# Side-chain swaps in a minibinder for NAD(P)H dehydrogenase subunit J

The target is NAD(P)H dehydrogenase subunit J from a Syntrophomonadaceae bacterium.

Target sequence: MDNNLMSAELVSRLTSRYFTLNVLPDNWLTKVQVEENELIYLIEELRDDPEYNFEILLDITAVDYQDHYMVFYNLFSIKNSHQIMVKCRIEHENPSIITISDLYPAAEVMECEVYDLMGIEFLSHPNLRRILLPEDFEGHPLRKDFKV

Starting binder: GKEERYKQIKKAQAFRLAMIRLQAKILKENGEKPEDILKIVELALKYFESFAKSLGAFDEDDEKAMKAIVEEFE

Predicted complex (target, then binder):
Amino acid sequence: MDNNLMSAELVSRLTSRYFTLNVLPDNWLTKVQVEENELIYLIEELRDDPEYNFEILLDITAVDYQDHYMVFYNLFSIKNSHQIMVKCRIEHENPSIITISDLYPAAEVMECEVYDLMGIEFLSHPNLRRILLPEDFEGHPLRKDFKV
Amino acid sequence: GKEERYKQIKKAQAFRLAMIRLQAKILKENGEKPEDILKIVELALKYFESFAKSLGAFDEDDEKAMKAIVEEFE
């Protein structure tokens, strides 16, 4: 039975290559956290290295923890039948993070949704805009400080 | 206020479900194996459900839409 975990060897290689990367405990899903300065390099390696080979971006989400945001990237490899969740902490004030839309075309729209609802700016995004809310809508409804 | 926030959450949920379906359709057009497509759909829907529940907005309409998507790609 396949539980989609990455092998311990492949996870260990990531920890040796990325200074800021921490593996988070979970028996069913490989979870890593990385700082934003290493994010794009990690995601590119996960996509391009055939032992990782993450062809599919499943999801981009974000959570507002009041003192920071956490952005989540859920990736899946068809070829290798494994999955990874990549977490990246960003500052709450003027939240921004580099786009991954050059690596995963699906990210272009997913990042627009996160921007629209959370107000996280995706740097170098080709067309970052509100796609769900009216252009003149004030605020970002998934933030914890959004006026109800 | 509260009703406006809920309306926007439901709009985002519908959008996420549409994107999951679109991704699966593209994989099918590209000749991926049905079993791999279904696995991708089920994984994406798992994250959708978890996120929707965390917002208190997961309902029977979401369940129905999720089931319809799974059945489309079974």

All structures and binding effects here are model predictions, so experiments might show something different.

## Arg16→Leu

Arg16, in the binder's first helix, forms salt bridges with the target's Asp59 and Glu113 and hydrogen-bonds to the Ile60 backbone. Can leucine take its place?

The swap is predicted to be very harmful, and the binder no longer settles into a reliable pose. Leucine probably leaves the acidic residues without a partner.

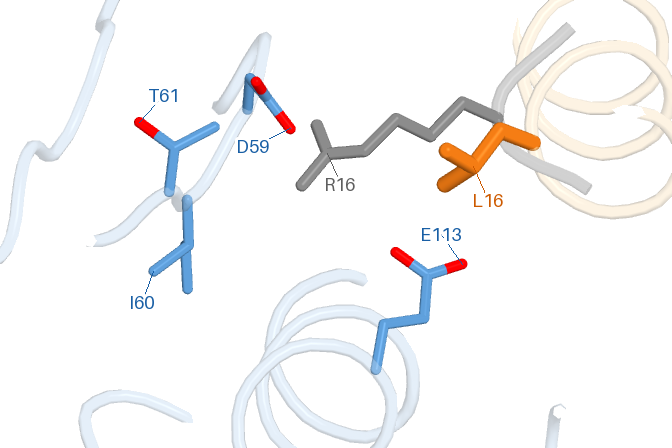
Arg16→Leu near Asp59, Ile60 and Glu113, with the old side chain gray, the new one orange and target residues blue. The close-ups each come from a single predicted structure, whose polar contacts are dashed; a bond that most other predictions lack is treated as absent in the text.

## Gln8→Leu

Gln8, also in the first helix, rests against the target's Leu133 and Pro141. What does leucine do here?

It is predicted to be helpful, making this design the running best. Leu8 keeps those neighbors and adds Phe137, while the binder's Tyr47 gains contact with the target's Leu58. A hydrocarbon side chain likely suits this nonpolar patch better than an amide.

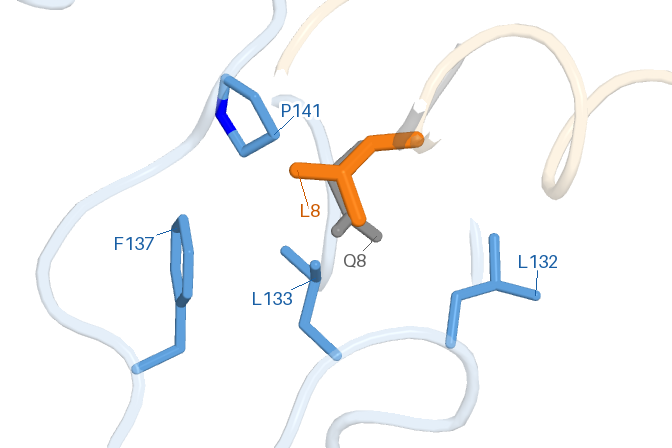
Gln8→Leu near the target's Leu133, Phe137 and Pro141.

## Arg16→Lys

In the running best, Arg16 pairs with the target's Asp59 and Glu113 and hydrogen-bonds to Ile60 and Thr61. Will lysine serve?

The prediction is harmless but no better, so arginine stays. Lys16 retains the salt bridges without the hydrogen bonds, suggesting that charge matters most.

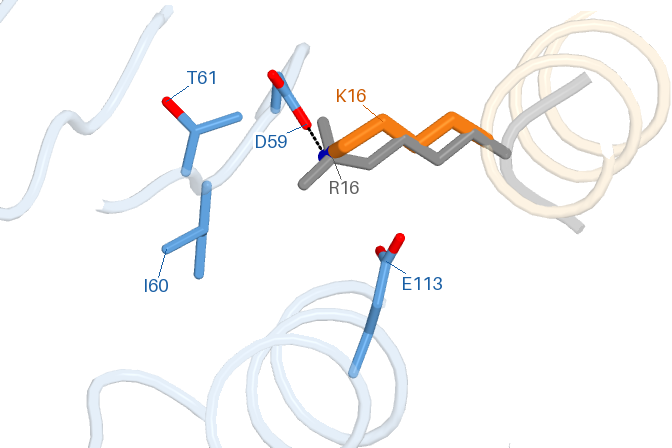
Arg16→Lys near the target's Asp59, Ile60, Thr61 and Glu113.

## Phe51→Ser

Phe51, in the binder's second helix, lies against the target's Thr61 and Leu142. What happens when it shrinks to serine?

This swap is predicted to be harmless, and the running best stands. Ser51 makes no lasting contact with the target, so the phenyl ring apparently contributes little.

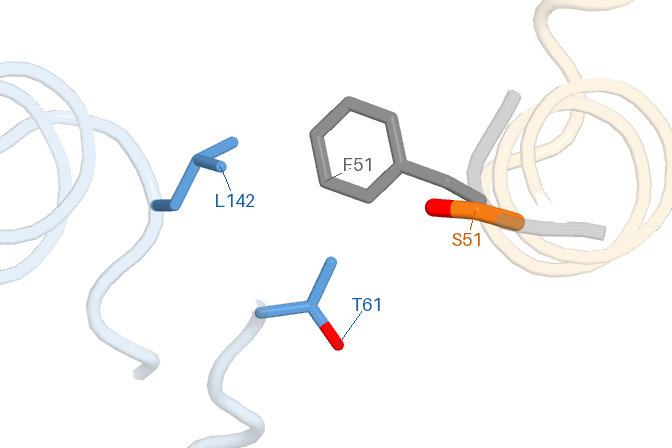
Phe51→Ser near the target's Thr61 and Leu142.

## Phe15→Lys

The first helix sets Phe15 among the target's Val109, Glu113, Ile131 and Leu132. How does lysine fare there?

Lysine is predicted to be harmful and is dropped. It touches Ile131 and Leu132 but loses Val109 and Glu113, and the binder's Arg16 sits less snugly against Glu113. Despite the nearby acid, this mostly nonpolar site seems to prefer a broad, uncharged ring.

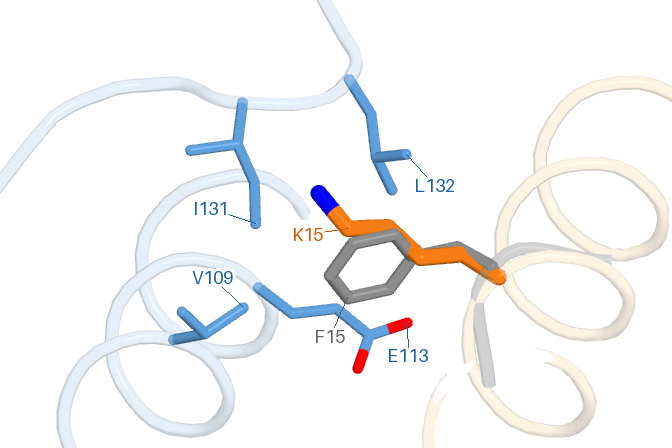
Phe15→Lys near the target's Val109, Glu113, Ile131 and Leu132.

## Phe51→Tyr

What if Phe51, lying against the target's Thr61 and Leu142, gains a hydroxyl?

The swap is predicted to be helpful and joins Leu8 in the running best. Tyr51 keeps Thr61, gives up Leu142 and hydrogen-bonds to the Ala62 backbone. That bond, which phenylalanine cannot make and serine is probably too short to reach, may explain the gain. Elsewhere, the binder's Lys39 loses its hydrogen bond to the target's Asn4.

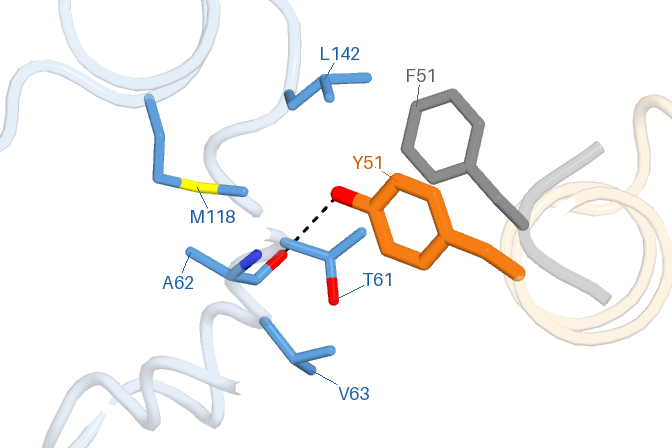
Phe51→Tyr near the target's Thr61, Ala62 and Leu142.

## Leu43→Tyr

Leu43, in the second helix, meets the target's Phe76. How does a tyrosine fit here?

The predicted effect is harmful, so leucine remains. Tyr43 keeps Phe76 and hydrogen-bonds to Asn4, but the binder's Tyr47 trades the target's Leu29, Leu58 and Asn74 for Asp59 and Thr61. The larger ring may push its neighbor out of a better position.

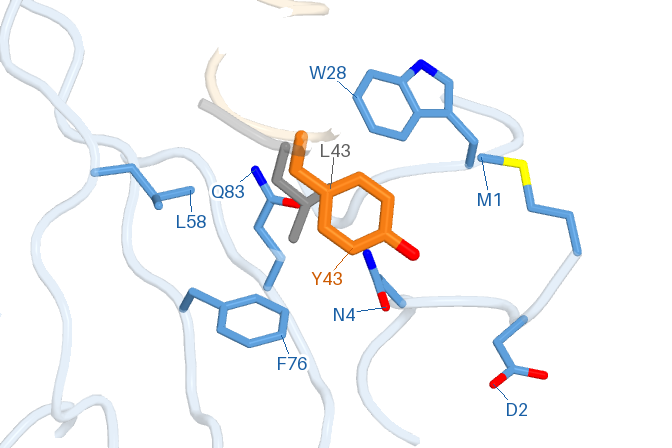
Leu43→Tyr near the target's Asn4, Leu58 and Phe76.

## Lys39→Tyr

One turn earlier, the binder's Lys39 forms a salt bridge with the target's Asp2 and leans on Phe76. What comes of tyrosine in its place?

This design is set aside, as the swap is predicted to be harmful. Tyr39 touches Met1 and Phe76 and hydrogen-bonds to Asn4, which apparently cannot make up for the lost charge pair.

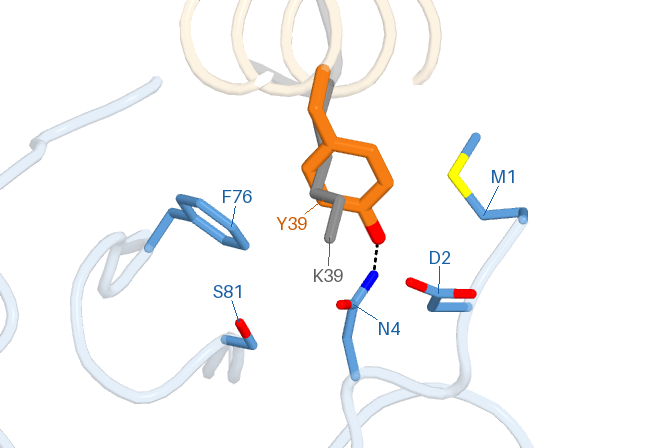
Lys39→Tyr near the target's Met1, Asp2, Asn4 and Phe76.

## Ile40→Val

The second helix places Ile40 against the target's Ile56, Phe76 and Ile78. What does removing a methyl group do?

The trim is predicted to be helpful, and Val40 enters the running best beside Leu8 and Tyr51. Valine keeps the same partners, while the binder's Leu27 gains contact with Ile56 and Lys39 recovers its bond to Asn4. The smaller side chain may let its neighbors settle closer.

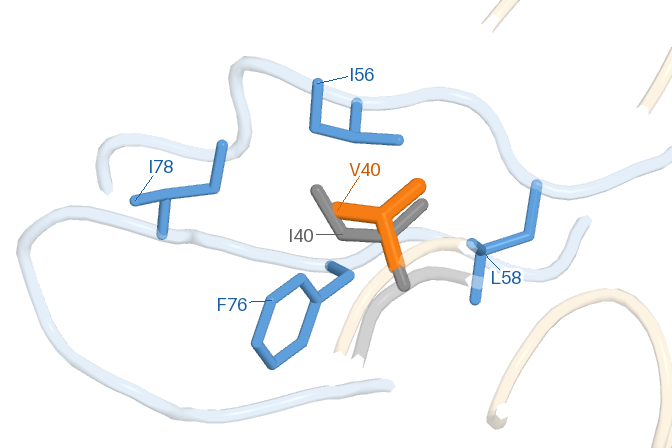
Ile40→Val near the target's Ile56, Phe76 and Ile78.

## Asp36→Gln

Asp36, early in the second helix, touches the target's Ile78. Can the longer, neutral glutamine substitute?

The swap is predicted to be very harmful and is discarded. Gln36 still touches Ile78, so the contacts do not explain the loss.

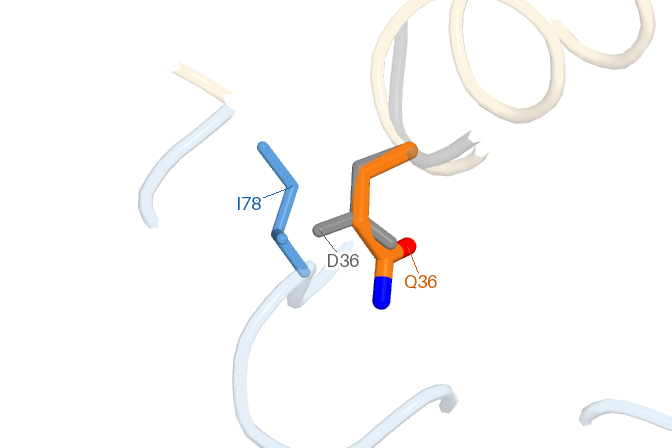
Asp36→Gln beside the target's Ile78.

## Ile37→Val

The binder's next residue, Ile37, has no persistent contact with the target. Does shortening it to valine matter?

The change is predicted to be harmless, with no gain, and is not kept. Val37 also stays clear of the target, which probably explains the indifference.

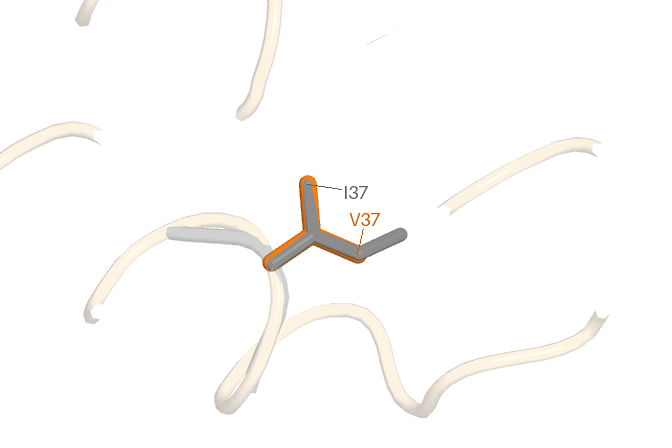
Ile37→Val, with no target residue close enough to draw.

## Phe15→Arg

The binder's Phe15 now contacts the target's Val109, Ile131 and Leu132. How does arginine compare?

Like lysine, it is predicted to be harmful, so phenylalanine stays. Arg15 hydrogen-bonds to the Ile131 backbone but loses Val109 and Leu132, and neighboring Arg16 loses its salt bridge with the target's Asp59. Both basic replacements seem to cover the nonpolar site poorly and unsettle Arg16.

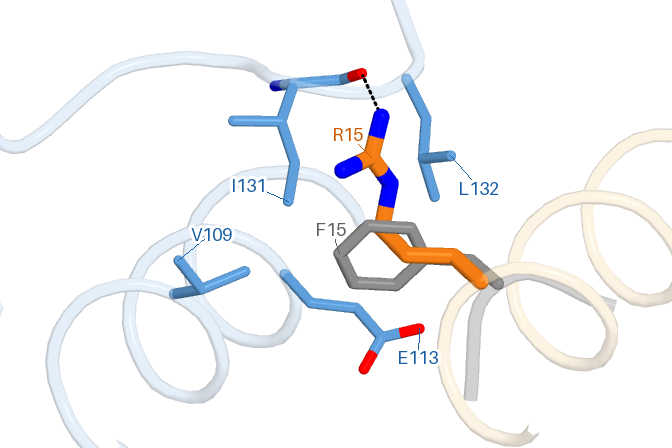
Phe15→Arg near the target's Val109, Ile131 and Leu132.

## Lys11→Arg

Lys11, in the first helix, rests on the target's Leu132 and hydrogen-bonds to its backbone. What changes with arginine?

Very little: the swap is predicted to be harmless, and lysine is retained. Arg11 loses the close packing but preserves the hydrogen bond, which either side chain can donate.

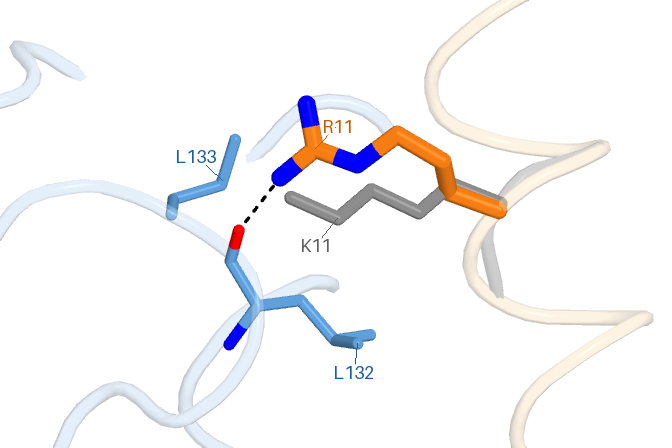
Lys11→Arg near the target's Leu132 and Leu133.

## Glu32→Met

Glu32, in the loop between the binder's helices, only grazes the target's Ile78. What does methionine bring?

A harmful effect is predicted, leaving the running best unchanged. Met32 does settle against Ile78, but the binder's Lys39 loses its bond to the target's Asn4. That bond also vanished in a helpful swap, so the cause is unclear.

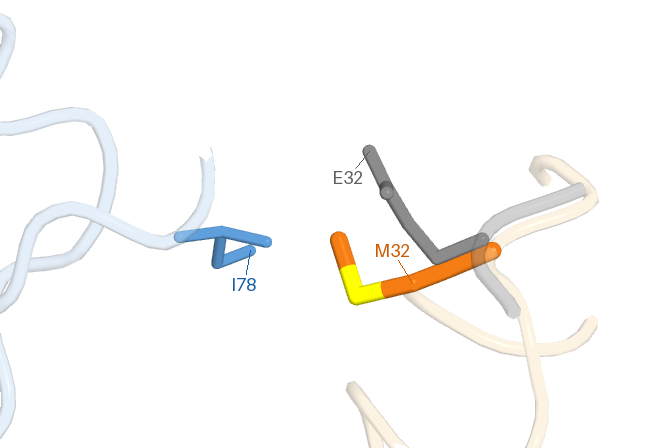
Glu32→Met beside the target's Ile78.

## Tyr51→Ile

The binder's Tyr51 lies against the target's Thr61 and hydrogen-bonds to the Ala62 backbone. Can isoleucine fill the role?

Isoleucine is predicted to be very harmful, and tyrosine stays. Ile51 loses the bond and only brushes Thr61, while the binder's Leu55 leaves the target's Leu142. Since serine could replace phenylalanine without that bond, isoleucine's branched shape may carry a cost of its own.

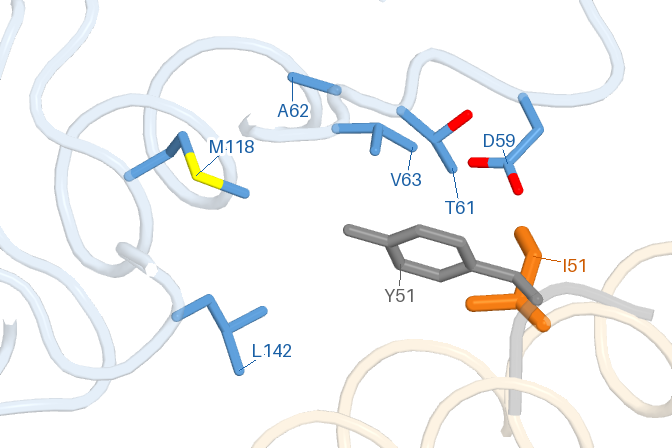
Tyr51→Ile near the target's Thr61, Ala62 and Leu142.

## Arg5→Thr

Near the start of the first helix, Arg5 hydrogen-bonds to the backbone of the target's Pro141. How does threonine do?

The swap is predicted to be harmful and is not adopted. Thr5 merely skims Pro141 and Phe146, and is probably too short to make the bond.

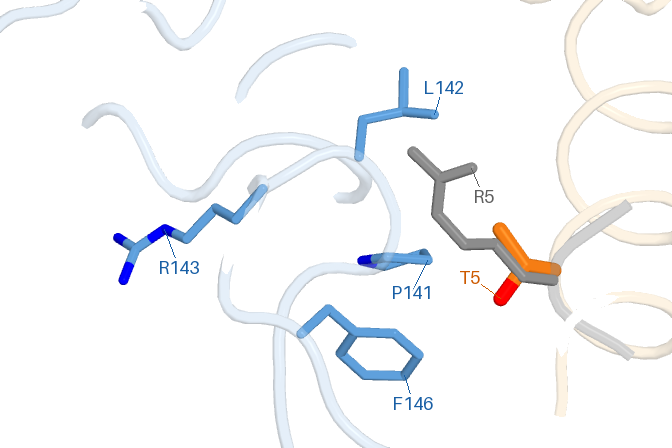
Arg5→Thr near the target's Pro141 and Phe146.

## Gln23→Arg

Gln23, later in the first helix, hydrogen-bonds to the backbone of the target's Leu57. What happens with arginine?

Arginine is predicted to be harmful, so glutamine remains. Arg23 bonds to the Leu57 and Leu58 backbones and touches Ile56, but the binder's Leu27 loses Ile56. Its length or charge may cost more than the added bonding returns.

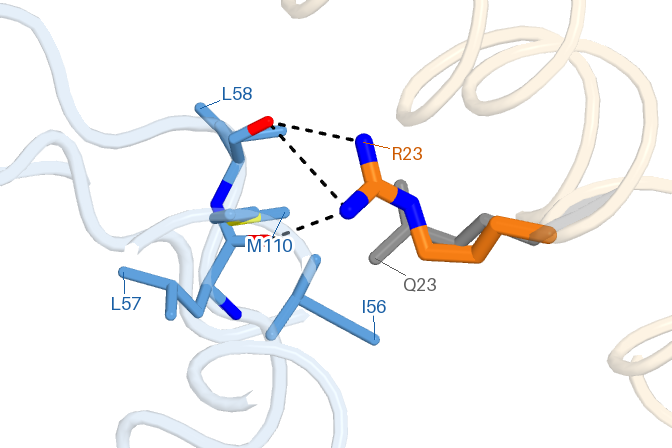
Gln23→Arg near the target's Ile56, Leu57 and Leu58.

## Arg16→Asn

Can polar, uncharged asparagine replace the binder's Arg16, which pairs with the target's Asp59 and Glu113 and bonds to the Ile60 backbone?

The prediction is harmful, and arginine is kept. Asn16 manages only a hydrogen bond to Glu113. Together with the leucine and lysine results, this points to a need for a long, positively charged side chain.

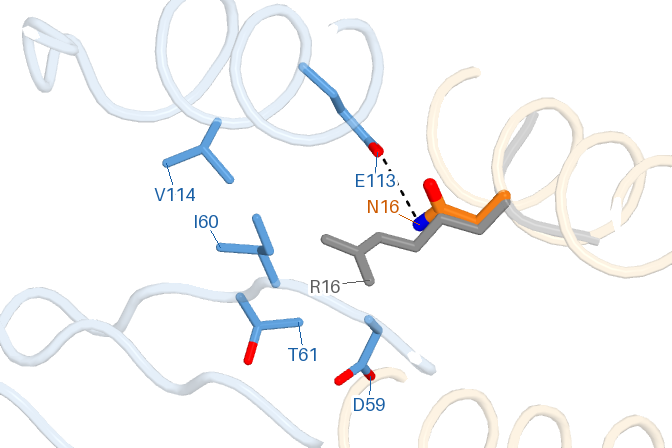
Arg16→Asn near the target's Asp59, Ile60 and Glu113.

## Gln23→Leu

What if the binder's Gln23, hydrogen-bonded to the target's Leu57 backbone, becomes leucine?

This swap is predicted to be harmless, though it does not displace the running best. Leu23 trades the bond for contact with Ile56. The binder's Leu27 and Glu32 gain the target's Ile78, while Met19, Lys39 and Val40 lose their links to Val109, Asn4 and Ile56, respectively. The gains and losses seem to cancel.

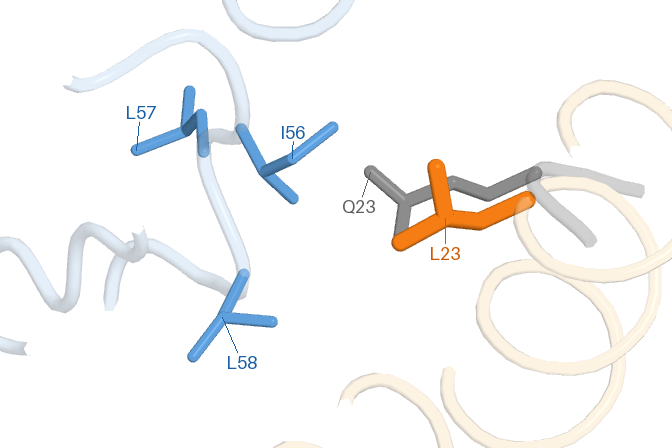
Gln23→Leu near the target's Ile56, Leu57 and Leu58.

## The overall best design

The best design carries Gln8→Leu/Ile40→Val/Phe51→Tyr. It is predicted to be far better than the starting binder, with a confidently modelled interface.

Final sequence: GKEERYKLIKKAQAFRLAMIRLQAKILKENGEKPEDILKVVELALKYFESYAKSLGAFDEDDEKAMKAIVEEFE

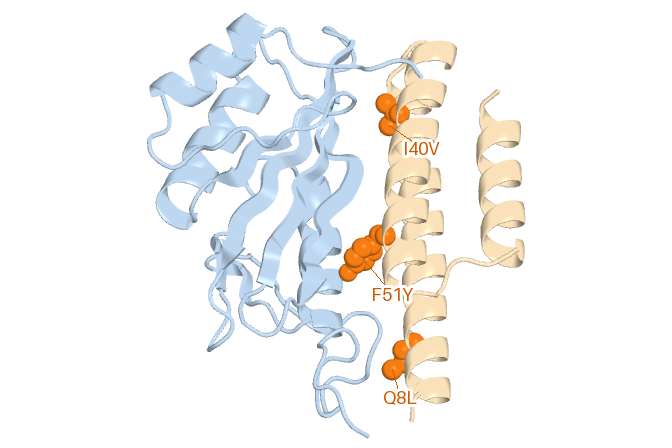
The final complex, with the target pale blue, the binder pale orange and the side chains that differ from the start as orange spheres.

## What this target wants from a binder

On the binder's first helix, the predictions favor arginine or lysine at 16, facing the target's Asp59 and Glu113. They favor nonpolar side chains nearby: leucine at 8 against Leu133, Phe137 and Pro141, and phenylalanine at 15 against Val109, Ile131 and Leu132. Long hydrogen-bond donors at 5 and 11 reach the target's backbone, while 23 accepts glutamine or leucine.

On the second helix, they favor valine at 40 and leucine at 43 around the target's Phe76, lysine at 39 for Asp2, and tyrosine at 51 for the Ala62 backbone. Asp36 and the loop's Glu32 are best retained, for reasons the contacts leave open.

The predictions argue against losing the charge at 16 or 39, and against a basic residue at 15, threonine at 5, arginine at 23, tyrosine at 43 or isoleucine at 51. Several swaps that add contacts are still predicted to be harmful, so a new contact has to be weighed against what the side chain and its neighbors give up.